User: I'm looking at a DUF2007 domain-containing protein from Gammaproteobacteria, and its binding site poses a mixed problem. A greasy helix face and a loop with exposed aromatics sit among many acidic side chains. A binder has to bury the first two without leaving the acids unanswered. The starting point is a three-helix minibinder.
Target sequence: MKLVYTHESKILVDSVRLLLEENGISTTLRNEFSSSAVGELSPIDTWPEVWVDEHSYLRATKVIDAMNSQIEERAWRCSGCGEENEATFEICWNCLKERVE
Starting binder sequence: NIMLEKAIRKLIKELKILISILKIVKEGREKGDPEYSEEIVATIRKKIAAALLKIVIRFEKIIKKMGPSKKAKKLRKEFEKENEKIIKLVRALQ

Here is the predicted structure of the unmutated complex.
């Protein structure tokens, strides 16, 4: 098995796992409860991890990379006010008009 | 920051739309509606999983820009509640 994704955000890791599974890639989640520990007796804070079989690793990486490419597009210009917005905003931060594709 | 909060609330609204779609699909399956074949439902689950991941990525970037605060913590809690509903509904349709 190989590690394909890890992040401090549990919801992000859970969402990656769901996407991989819906694309026919079996996953194993590790460290899913590390953040629920109370006190100093827990392991050092470890991020949740998504693992796949070695034969699925390249396909899993491609699915994740395709999603990141969509999120890392260029900044966009609001059609309503002309304000430049970061690619991650779905609405203009200046006038709140929705992004036009 | 009021602009960042509005962006987060829009993402939460998008999650609620996905939940509404999933509930319609679940009800259609339970009624035996032939439009919701296993193949159609699997396609819907795949599309929703992709949309969910995009929304979560955007959320994490925006909430990080807000920085730590009581408001950011409240918004994260609200977002996570809706996110958990989606994951549960998608898995129920598997």
């Amino acid at each position: 098995m190989k590690l394909v994704y890890t992040h401090e955000s549990k919801i992000l890791v859970d969402s990656v796992r769901l996407l991989l599974e819906e694309n026919g890639i079996s996953t194993t989640l590790r460290n899913e409860f590390s953040s629920s520990a109370v006190g100093e007796l827990s392991p050092i804070d470890t991020w949740p991890e998504v693992w796949v079989d070695e034969h699925s690793y390249l396909r899993a990486t491609k699915v994740i990379d395709a999603m990141n490419s969509q999120i890392e597009e260029r900044a966009w210009r609001c059609s309503g006010c002309g304000e430049e917005n970061e690619a991650t905003f779905e609405i203009c931060w200046n006038c709140l008009k929705e992004r036009v594709e | 920051n009021i602009m960042l909060e509005k962006a987060i609330r829009k993402l939460i609204k998008e999650l609620k739309i996905l939940i509404s779609i999933l509930k319609i699909v679940k009800e259609g399956r339970e009624k035996g509606d032939p439009e919701y074949s296993e193949e159609i439902v699997a396609t819907i689950r795949k599309k929703i999983a992709a949309a969910l991941l995009k929304i979560v990525i955007r959320f994490e970037k925006i909430i990080k820009k807000m920085g730590p605060s009581k408001k950011a913590k409240k918004l994260r809690k609200e977002f996570e509640k809706e996110n958990e509903k989606i994951i549960k509904l998608v898995r129920a349709l598997q």

Reply: Then one caution covers everything below: the structures and the binding outcomes all come from computation, and none has been measured. The starting binder is the first incumbent, and a variant replaces it only if it is predicted to bind better.

User: Start with E60A/K61N. In helix 2 of the binder, E60 hydrogen-bonds to target S9, while K61 only grazes target I71. Can you tell me whether this pair improves or worsens binding?

Reply: It worsens it, by prediction, so the incumbent stays. A60 loses the S9 contact and has only a marginal touch on target L12, though N61 gains a hydrogen bond to target E86. Alanine has no polar group to offer S9, which may be part of the cost, but the two replacements aren't separated.

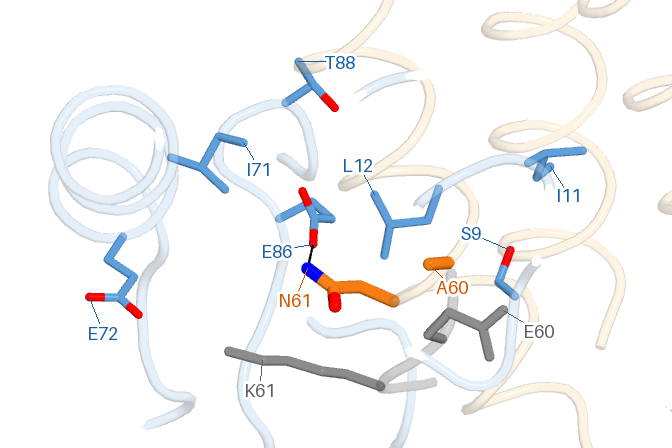
Close-up of E60A/K61N, with the old side chains in gray, the new ones in orange and target residues including S9, L12 and E86 in blue. Throughout, dashed lines are the polar contacts of just the one model drawn; the text goes by what most predictions agree on, which may be fewer bonds.

User: Next is K6N, in helix 1. K6 has no steady contact with the target. Predict the consequence for target engagement.

Reply: Probably no change in engagement, and the incumbent stays. N6 doesn't reach the target either, so the swap presumably has little to act on.

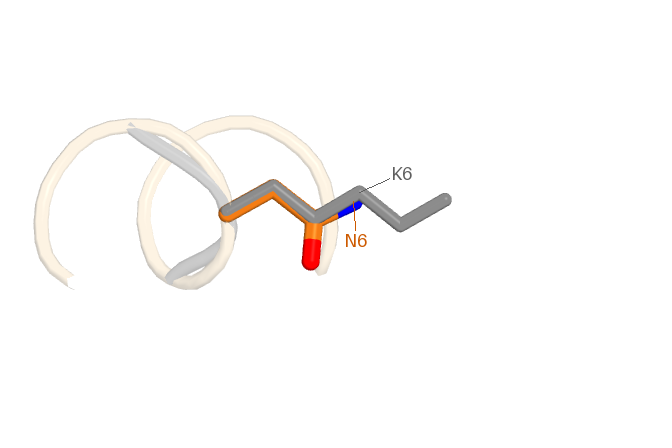
Close-up of K6N, where no target residue is close enough to be drawn.

User: Following K6I/K46N, how does the binder compare with the incumbent? K46, in helix 2, lies against target E22 and N23 and hydrogen-bonds to N23.

Reply: It is predicted to bind comparably, so nothing is carried forward. I6 still makes no steady contact. N46 gives up N23 but hydrogen-bonds to the backbone of target E22, and one polar contact may roughly stand in for the other.

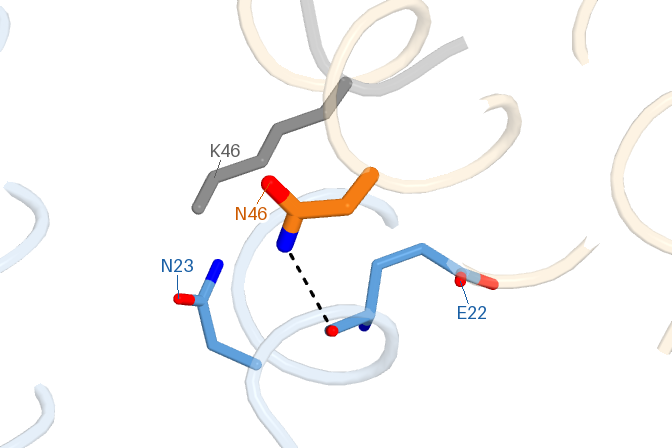
Close-up of K46N beside target residues E22 and N23.

User: Does K46S/E80L leave predicted binding unchanged? Here K46 has the same contacts as before, and E80, in helix 3, rests on target I11.

Reply: No, predicted binding goes down, and the incumbent stays. S46 is left with a faint touch on E22, perhaps because serine is so much shorter than lysine. L80 still rests on I11, but binder F59 loses its own contact there. Some new contacts appear, including one between E60 and target L12. The pair can't be split.

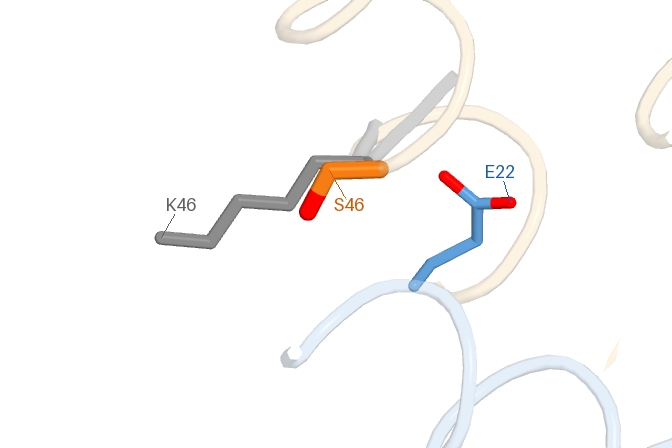
Close-up of K46S beside target residue E22.

User: Does A50M/E80Y make this a better binder? A50, in helix 2, sits lightly near target L19 and M67, and E80 is on I11 again.

Reply: No, a worse one in the model's view, so the incumbent stays. M50 gains contact with L19, M67 and Q70, and Y80 keeps I11. Yet the whole pose shifts, and K46 loses its hydrogen bond to N23. The larger side chains may force that shift, though which one matters is unknown.

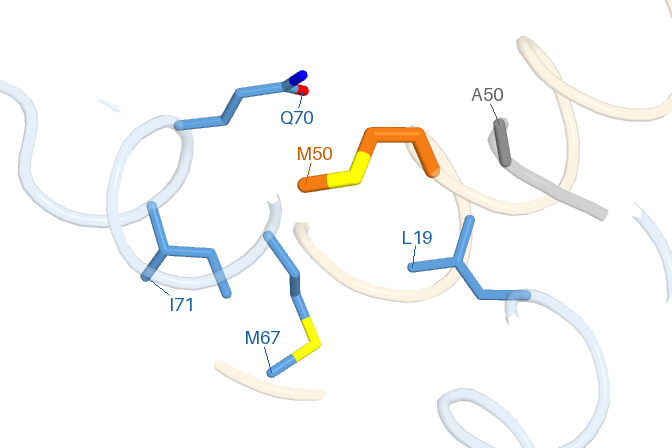
Close-up of A50M, with target residues L19, M67, Q70 and I71.

User: Now a single replacement, R45V. R45, in helix 2, forms a salt bridge with target E22. Does the change make the association less stable?

Reply: Yes, the association is predicted to become far less stable, and the incumbent stays. V45 still touches E22, but valine has no charge to pair with the acid, which is the likely reason. Nearby, K46 loses its contact with N23 and K54 its hydrogen bond to Q70.

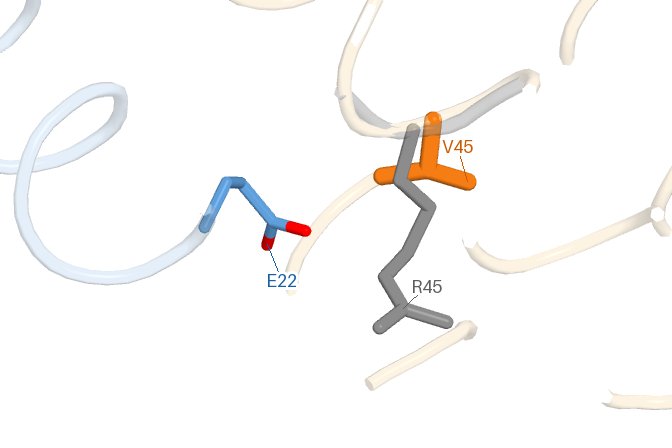
Close-up of R45V beside target residue E22.

User: Can you tell me whether F59H/V90I improves or worsens binding? F59, in helix 2, covers target I11, and V90, in helix 3, touches target L18 and E22.

Reply: The prediction is that it worsens it, and the incumbent stays. H59 hardly meets I11, and I90 keeps L18 but drops E22. Histidine is more polar than phenylalanine, so it may suit greasy I11 less well, but V90I could also contribute.

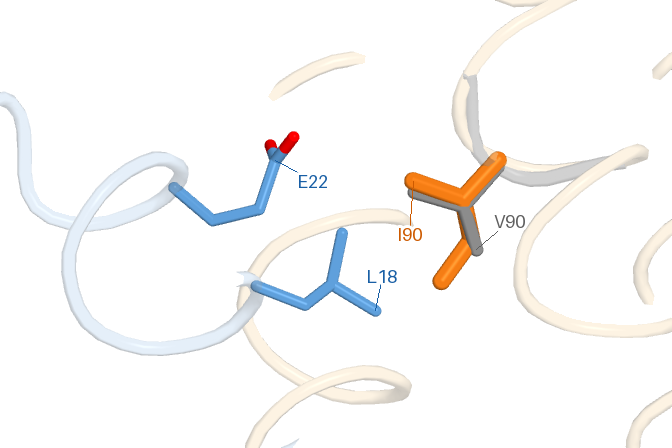
Close-up of V90I beside target residues L18 and E22.

User: Predict the consequence of E60H/Q94W. E60 still holds S9, and Q94, near the binder's C-terminus, hydrogen-bonds to E22.

Reply: Probably much weaker engagement, so the incumbent stays. The model doesn't settle on a binding arrangement for this variant, so there are no contacts from which to explain the loss or divide it between the two.

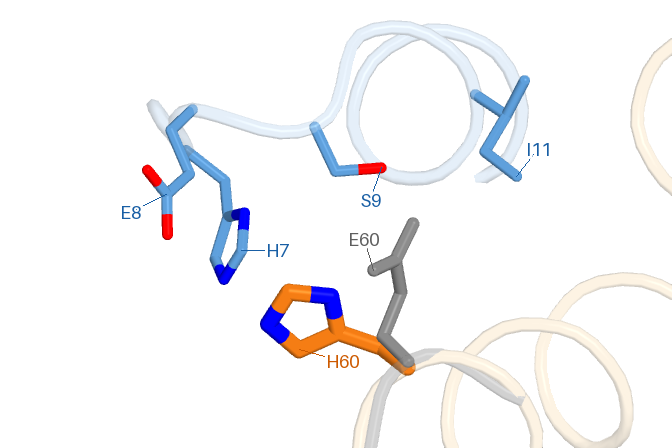
Close-up of E60H, with target residues H7, E8, S9 and I11.

User: And following R58Y/F59K, how does the binder compare with the incumbent? R58 rests on target T88, and F59 on I11.

Reply: It is predicted to bind far worse, and the incumbent stays. Again no reliable arrangement emerges, so the contacts can't say why. A lysine facing I11 would be a poor chemical match, but that is only an inference.

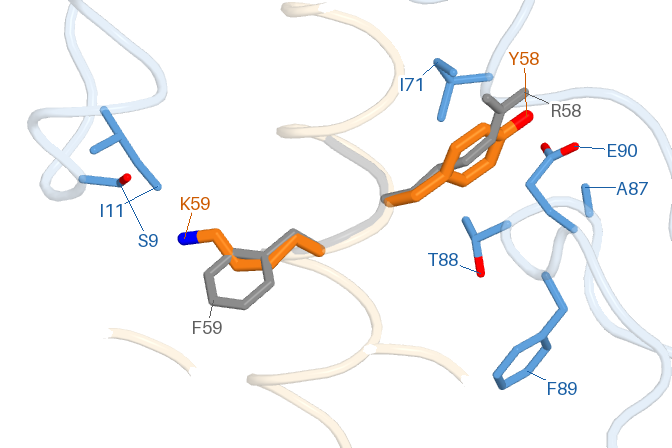
Close-up of R58Y/F59K, with target residues including S9, I11, T88 and E90.

User: Does A51S leave predicted binding unchanged? A51, in helix 2, has no steady contact with the target.

Reply: No, predicted binding goes up, and A51S becomes the incumbent. The S51 side chain hydrogen-bonds to the backbone of target T88 and E90, which alanine's methyl group can't do. That probably explains the gain, since this is the only replacement. A50 also comes into contact with E90.

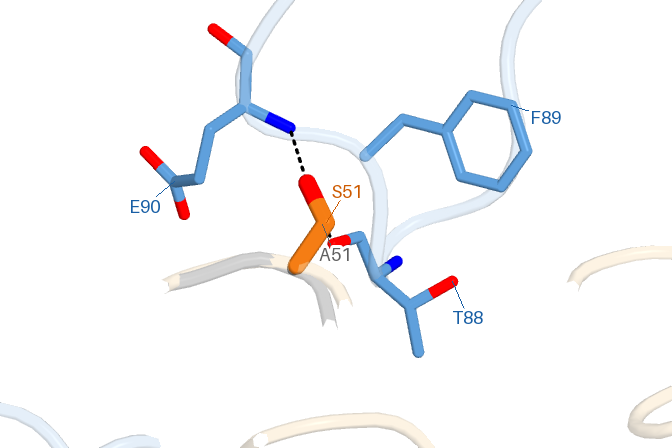
Close-up of A51S, with target residues T88, F89 and E90.

User: With S51 in place, does T43R/N83H make a better binder? T43, in helix 2, touches target E98, and N83, in helix 3, touches I11.

Reply: Yes, it does by prediction, and both replacements are carried forward. R43 forms a salt bridge with E98, a natural match of opposite charges. H83 stays on I11 and adds hydrogen bonds to that residue's backbone and to target S15. Either or both could account for the gain.

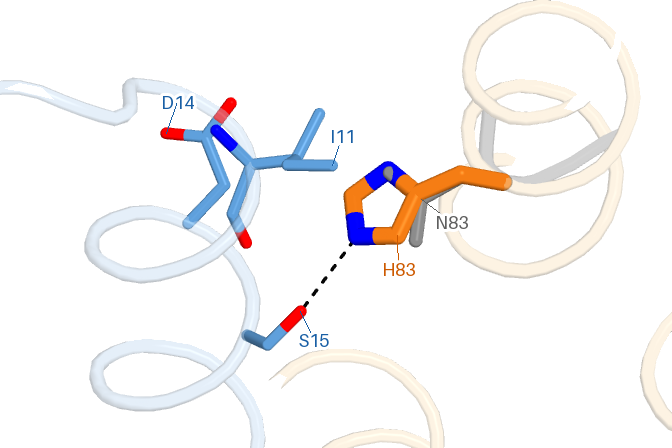
Close-up of N83H, with target residues I11, D14 and S15.

User: Does L53F/I87V make the association less stable? L53, in helix 2, lies against target S15, V16 and M67, and I87, in helix 3, against L18.

Reply: No, its predicted stability is about the same, so the incumbent stays. F53 exchanges S15 for L12 while keeping V16 and M67, and V87 has only a slight touch on L18. Both positions stay greasy, which may be why little changes.

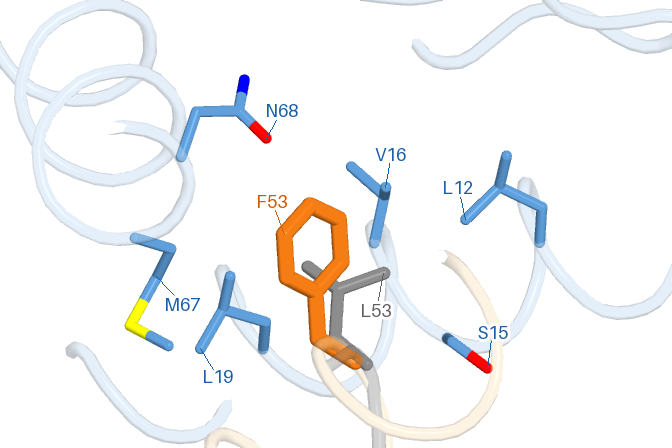
Close-up of L53F, with target residues including L12, S15, V16 and M67.

User: Can you tell me whether L18F/R91H improves or worsens binding? The binder's own L18, in helix 1, covers target F89, and R91, in helix 3, pairs with target E21.

Reply: Neither; it looks neutral in the predictions, and the incumbent stays. F18 still covers F89. H91 loses the salt bridge and just reaches target L18, while S51 regains a hydrogen bond to the backbone of T88. The contacts don't show whether gains and losses cancel.

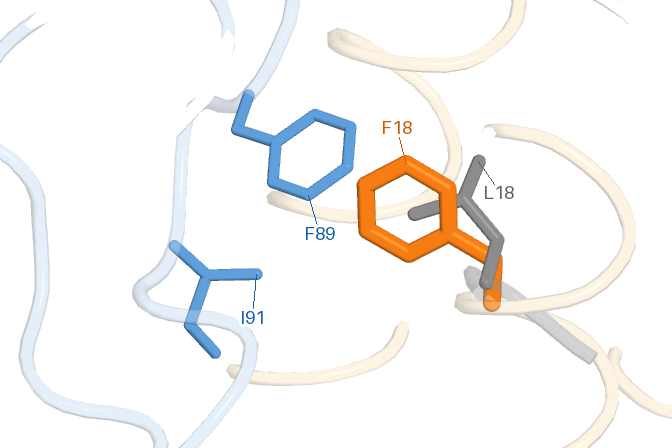
Close-up of L18F in the binder, with target residues F89 and I91.

User: Predict the consequence of I57R/I87V. I57, in helix 2, has only light contact with L12, M67 and N68 of the target, and I87 still touches L18.

Reply: Probably no change in engagement, so the incumbent stays. R57 hydrogen-bonds to the backbone of M67 and lies on N68, while V87 loses most of its hold on L18. The new polar contact brings no predicted benefit, at least in this pairing.

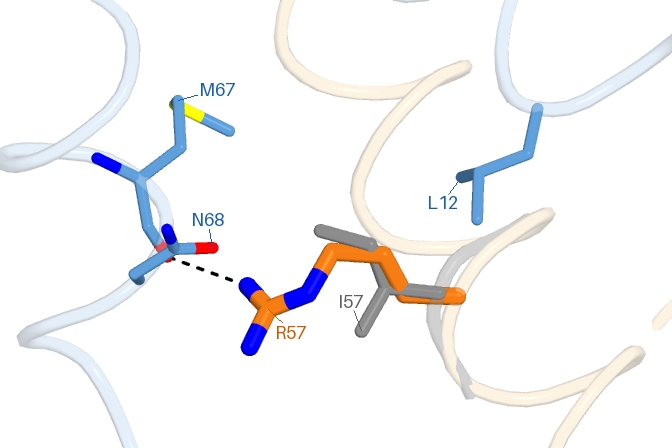
Close-up of I57R, with target residues L12, M67 and N68.

User: Following I17V/I87A, how does the binder compare with the incumbent? I17, in helix 1, rests on F89, and I87 on L18.

Reply: It is expected to bind comparably, and the incumbent stays. V17 keeps F89. A87 is nearly out of reach of L18, but R91 now touches L18 and pairs with target D14, which may compensate.

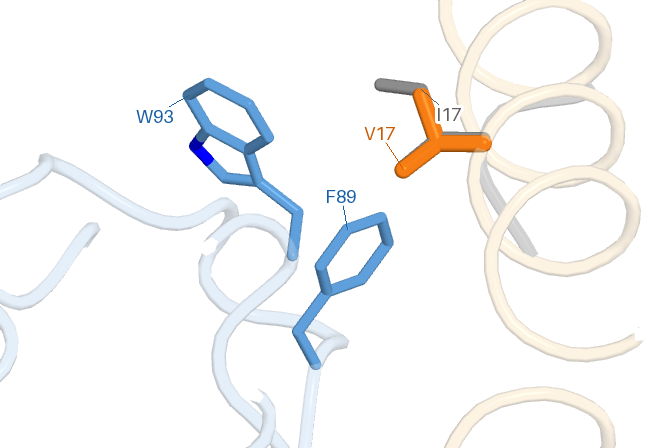
Close-up of I17V, with target residues F89 and W93.

User: Does I24R/K46Q leave predicted binding unchanged? I24, in helix 1, has no steady target contact, and K46 touches E22 and N23, with a hydrogen bond to N23.

Reply: No, predicted binding goes up, and both replacements join the incumbent. R24 hydrogen-bonds to the backbone of target W93 and N94 and lies against L96. Q46 keeps the hydrogen bond to N23 but leaves E22. R24's new contacts are a plausible source of the gain, though K46Q isn't tested apart from it.

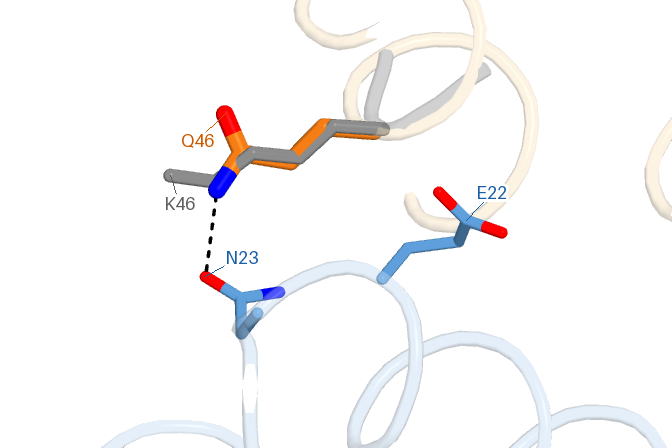
Close-up of K46Q beside target residues E22 and N23.

User: Does A50F/S51R make this a better binder? A50 touches M67 and E90, and S51 hydrogen-bonds to the backbone of E90.

Reply: No, a far worse one by prediction, so the incumbent stays. F50 reaches L19 and M67, and R51 pairs with E86. But binder K10 loses its salt bridge with E86, and E14 loses E86 and T88. Two much larger side chains may disturb helix 1's contacts here, though their effects can't be separated.

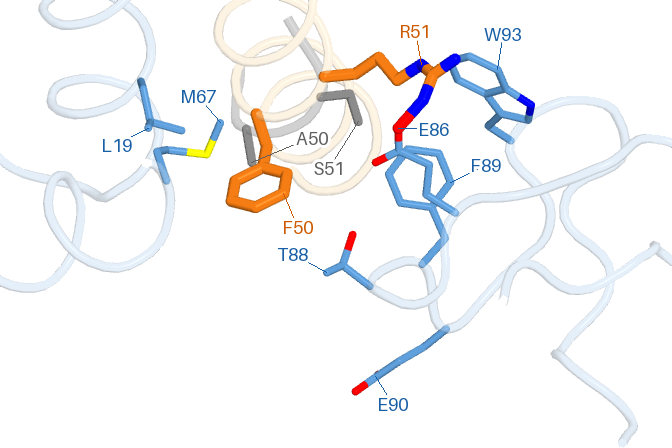
Close-up of A50F/S51R, with target residues including M67, E86, T88 and E90.

User: Does L18K in the binder make the association less stable? L18 is still the residue covering F89.

Reply: Yes, the model expects a less stable association, and the incumbent stays. K18 still touches F89, but Y36 loses L96 and I44 loses I91. A charged side chain probably suits this greasy spot less well than leucine.

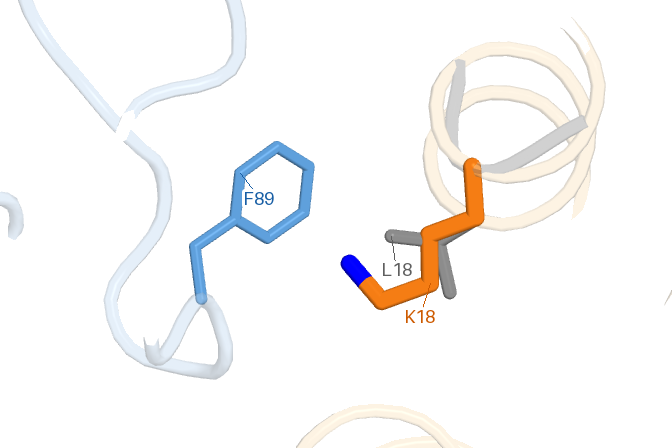
Close-up of L18K in the binder beside target residue F89.

User: Can you tell me whether V90Y improves or worsens binding? V90 touches target L18 and E22.

Reply: Neither; it is predicted to be neutral, and the incumbent stays. Y90 keeps both contacts, and L52 gains S15. Against that, I87 loses L18, R91 loses its salt bridge with E21, and Q94 loses its hydrogen bond to E22. Why these losses cost nothing overall isn't clear from the contacts.

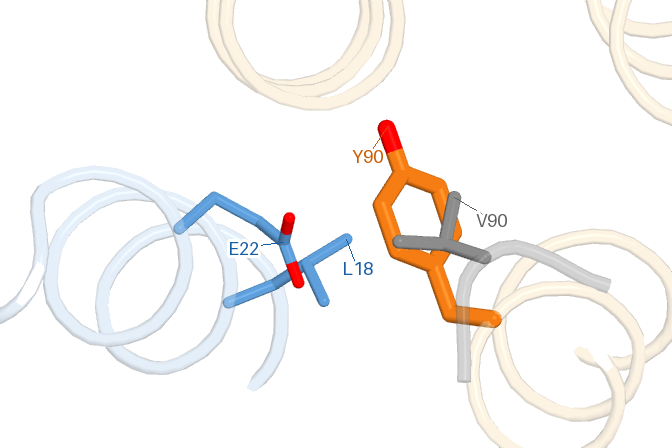
Close-up of V90Y beside target residues L18 and E22.

User: So which design is the overall best?

Reply: The incumbent carrying T43R, K46Q, A51S, N83H and I24R. It is predicted to bind far better than the starting binder, with a confidently modelled interface.
Final binder sequence: NIMLEKAIRKLIKELKILISILKRVKEGREKGDPEYSEEIVARIRQKIAASLLKIVIRFEKIIKKMGPSKKAKKLRKEFEKEHEKIIKLVRALQ

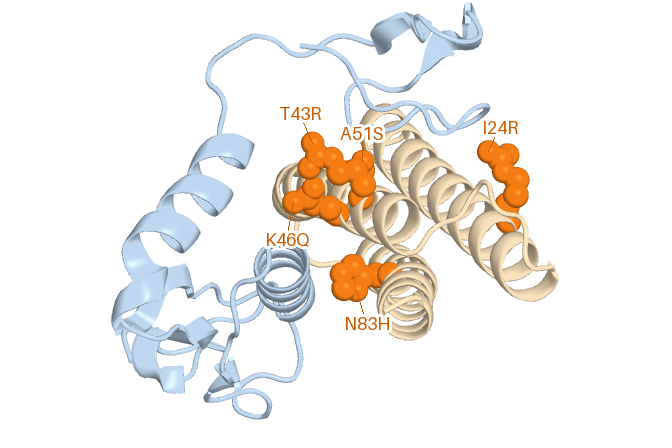
The whole final complex, with the target in pale blue, the binder in pale orange and the side chains that differ from the start as orange spheres.

User: What does this target want from a binder, then?

Reply: The predictions favor answering its acids with positive charge. R45 against E22 is the clearest case, since valine there is costly on its own. R43 against E98 fits the same idea, though it arrived together with H83, which serves I11 and S15.

They also favor side chains that hydrogen-bond to exposed target backbone. S51 does this at E90, and is the one gain traced to a single replacement. R24 does it at W93 and N94, but shares its credit with Q46. Position 46 seems to need enough length and polarity to reach N23 or E22: asparagine is neutral and serine worse, each in a pair.

Greasy contacts hold the rest. Binder L18 should stay uncharged over F89; phenylalanine is tolerated alongside R91H, but lysine is worse alone. F59 is best kept on I11, as both polar replacements come in losing pairs. Positions 17, 53 and 87 accept other greasy side chains, and position 90 accepts tyrosine.

What to avoid is bulk at position 50, where methionine and phenylalanine both appear in losing pairs, and probably arginine at 51. E60, which holds S9, and E80 are also safer left alone, though every replacement tried at either came with a partner. Position 6, out of the target's reach, matters little.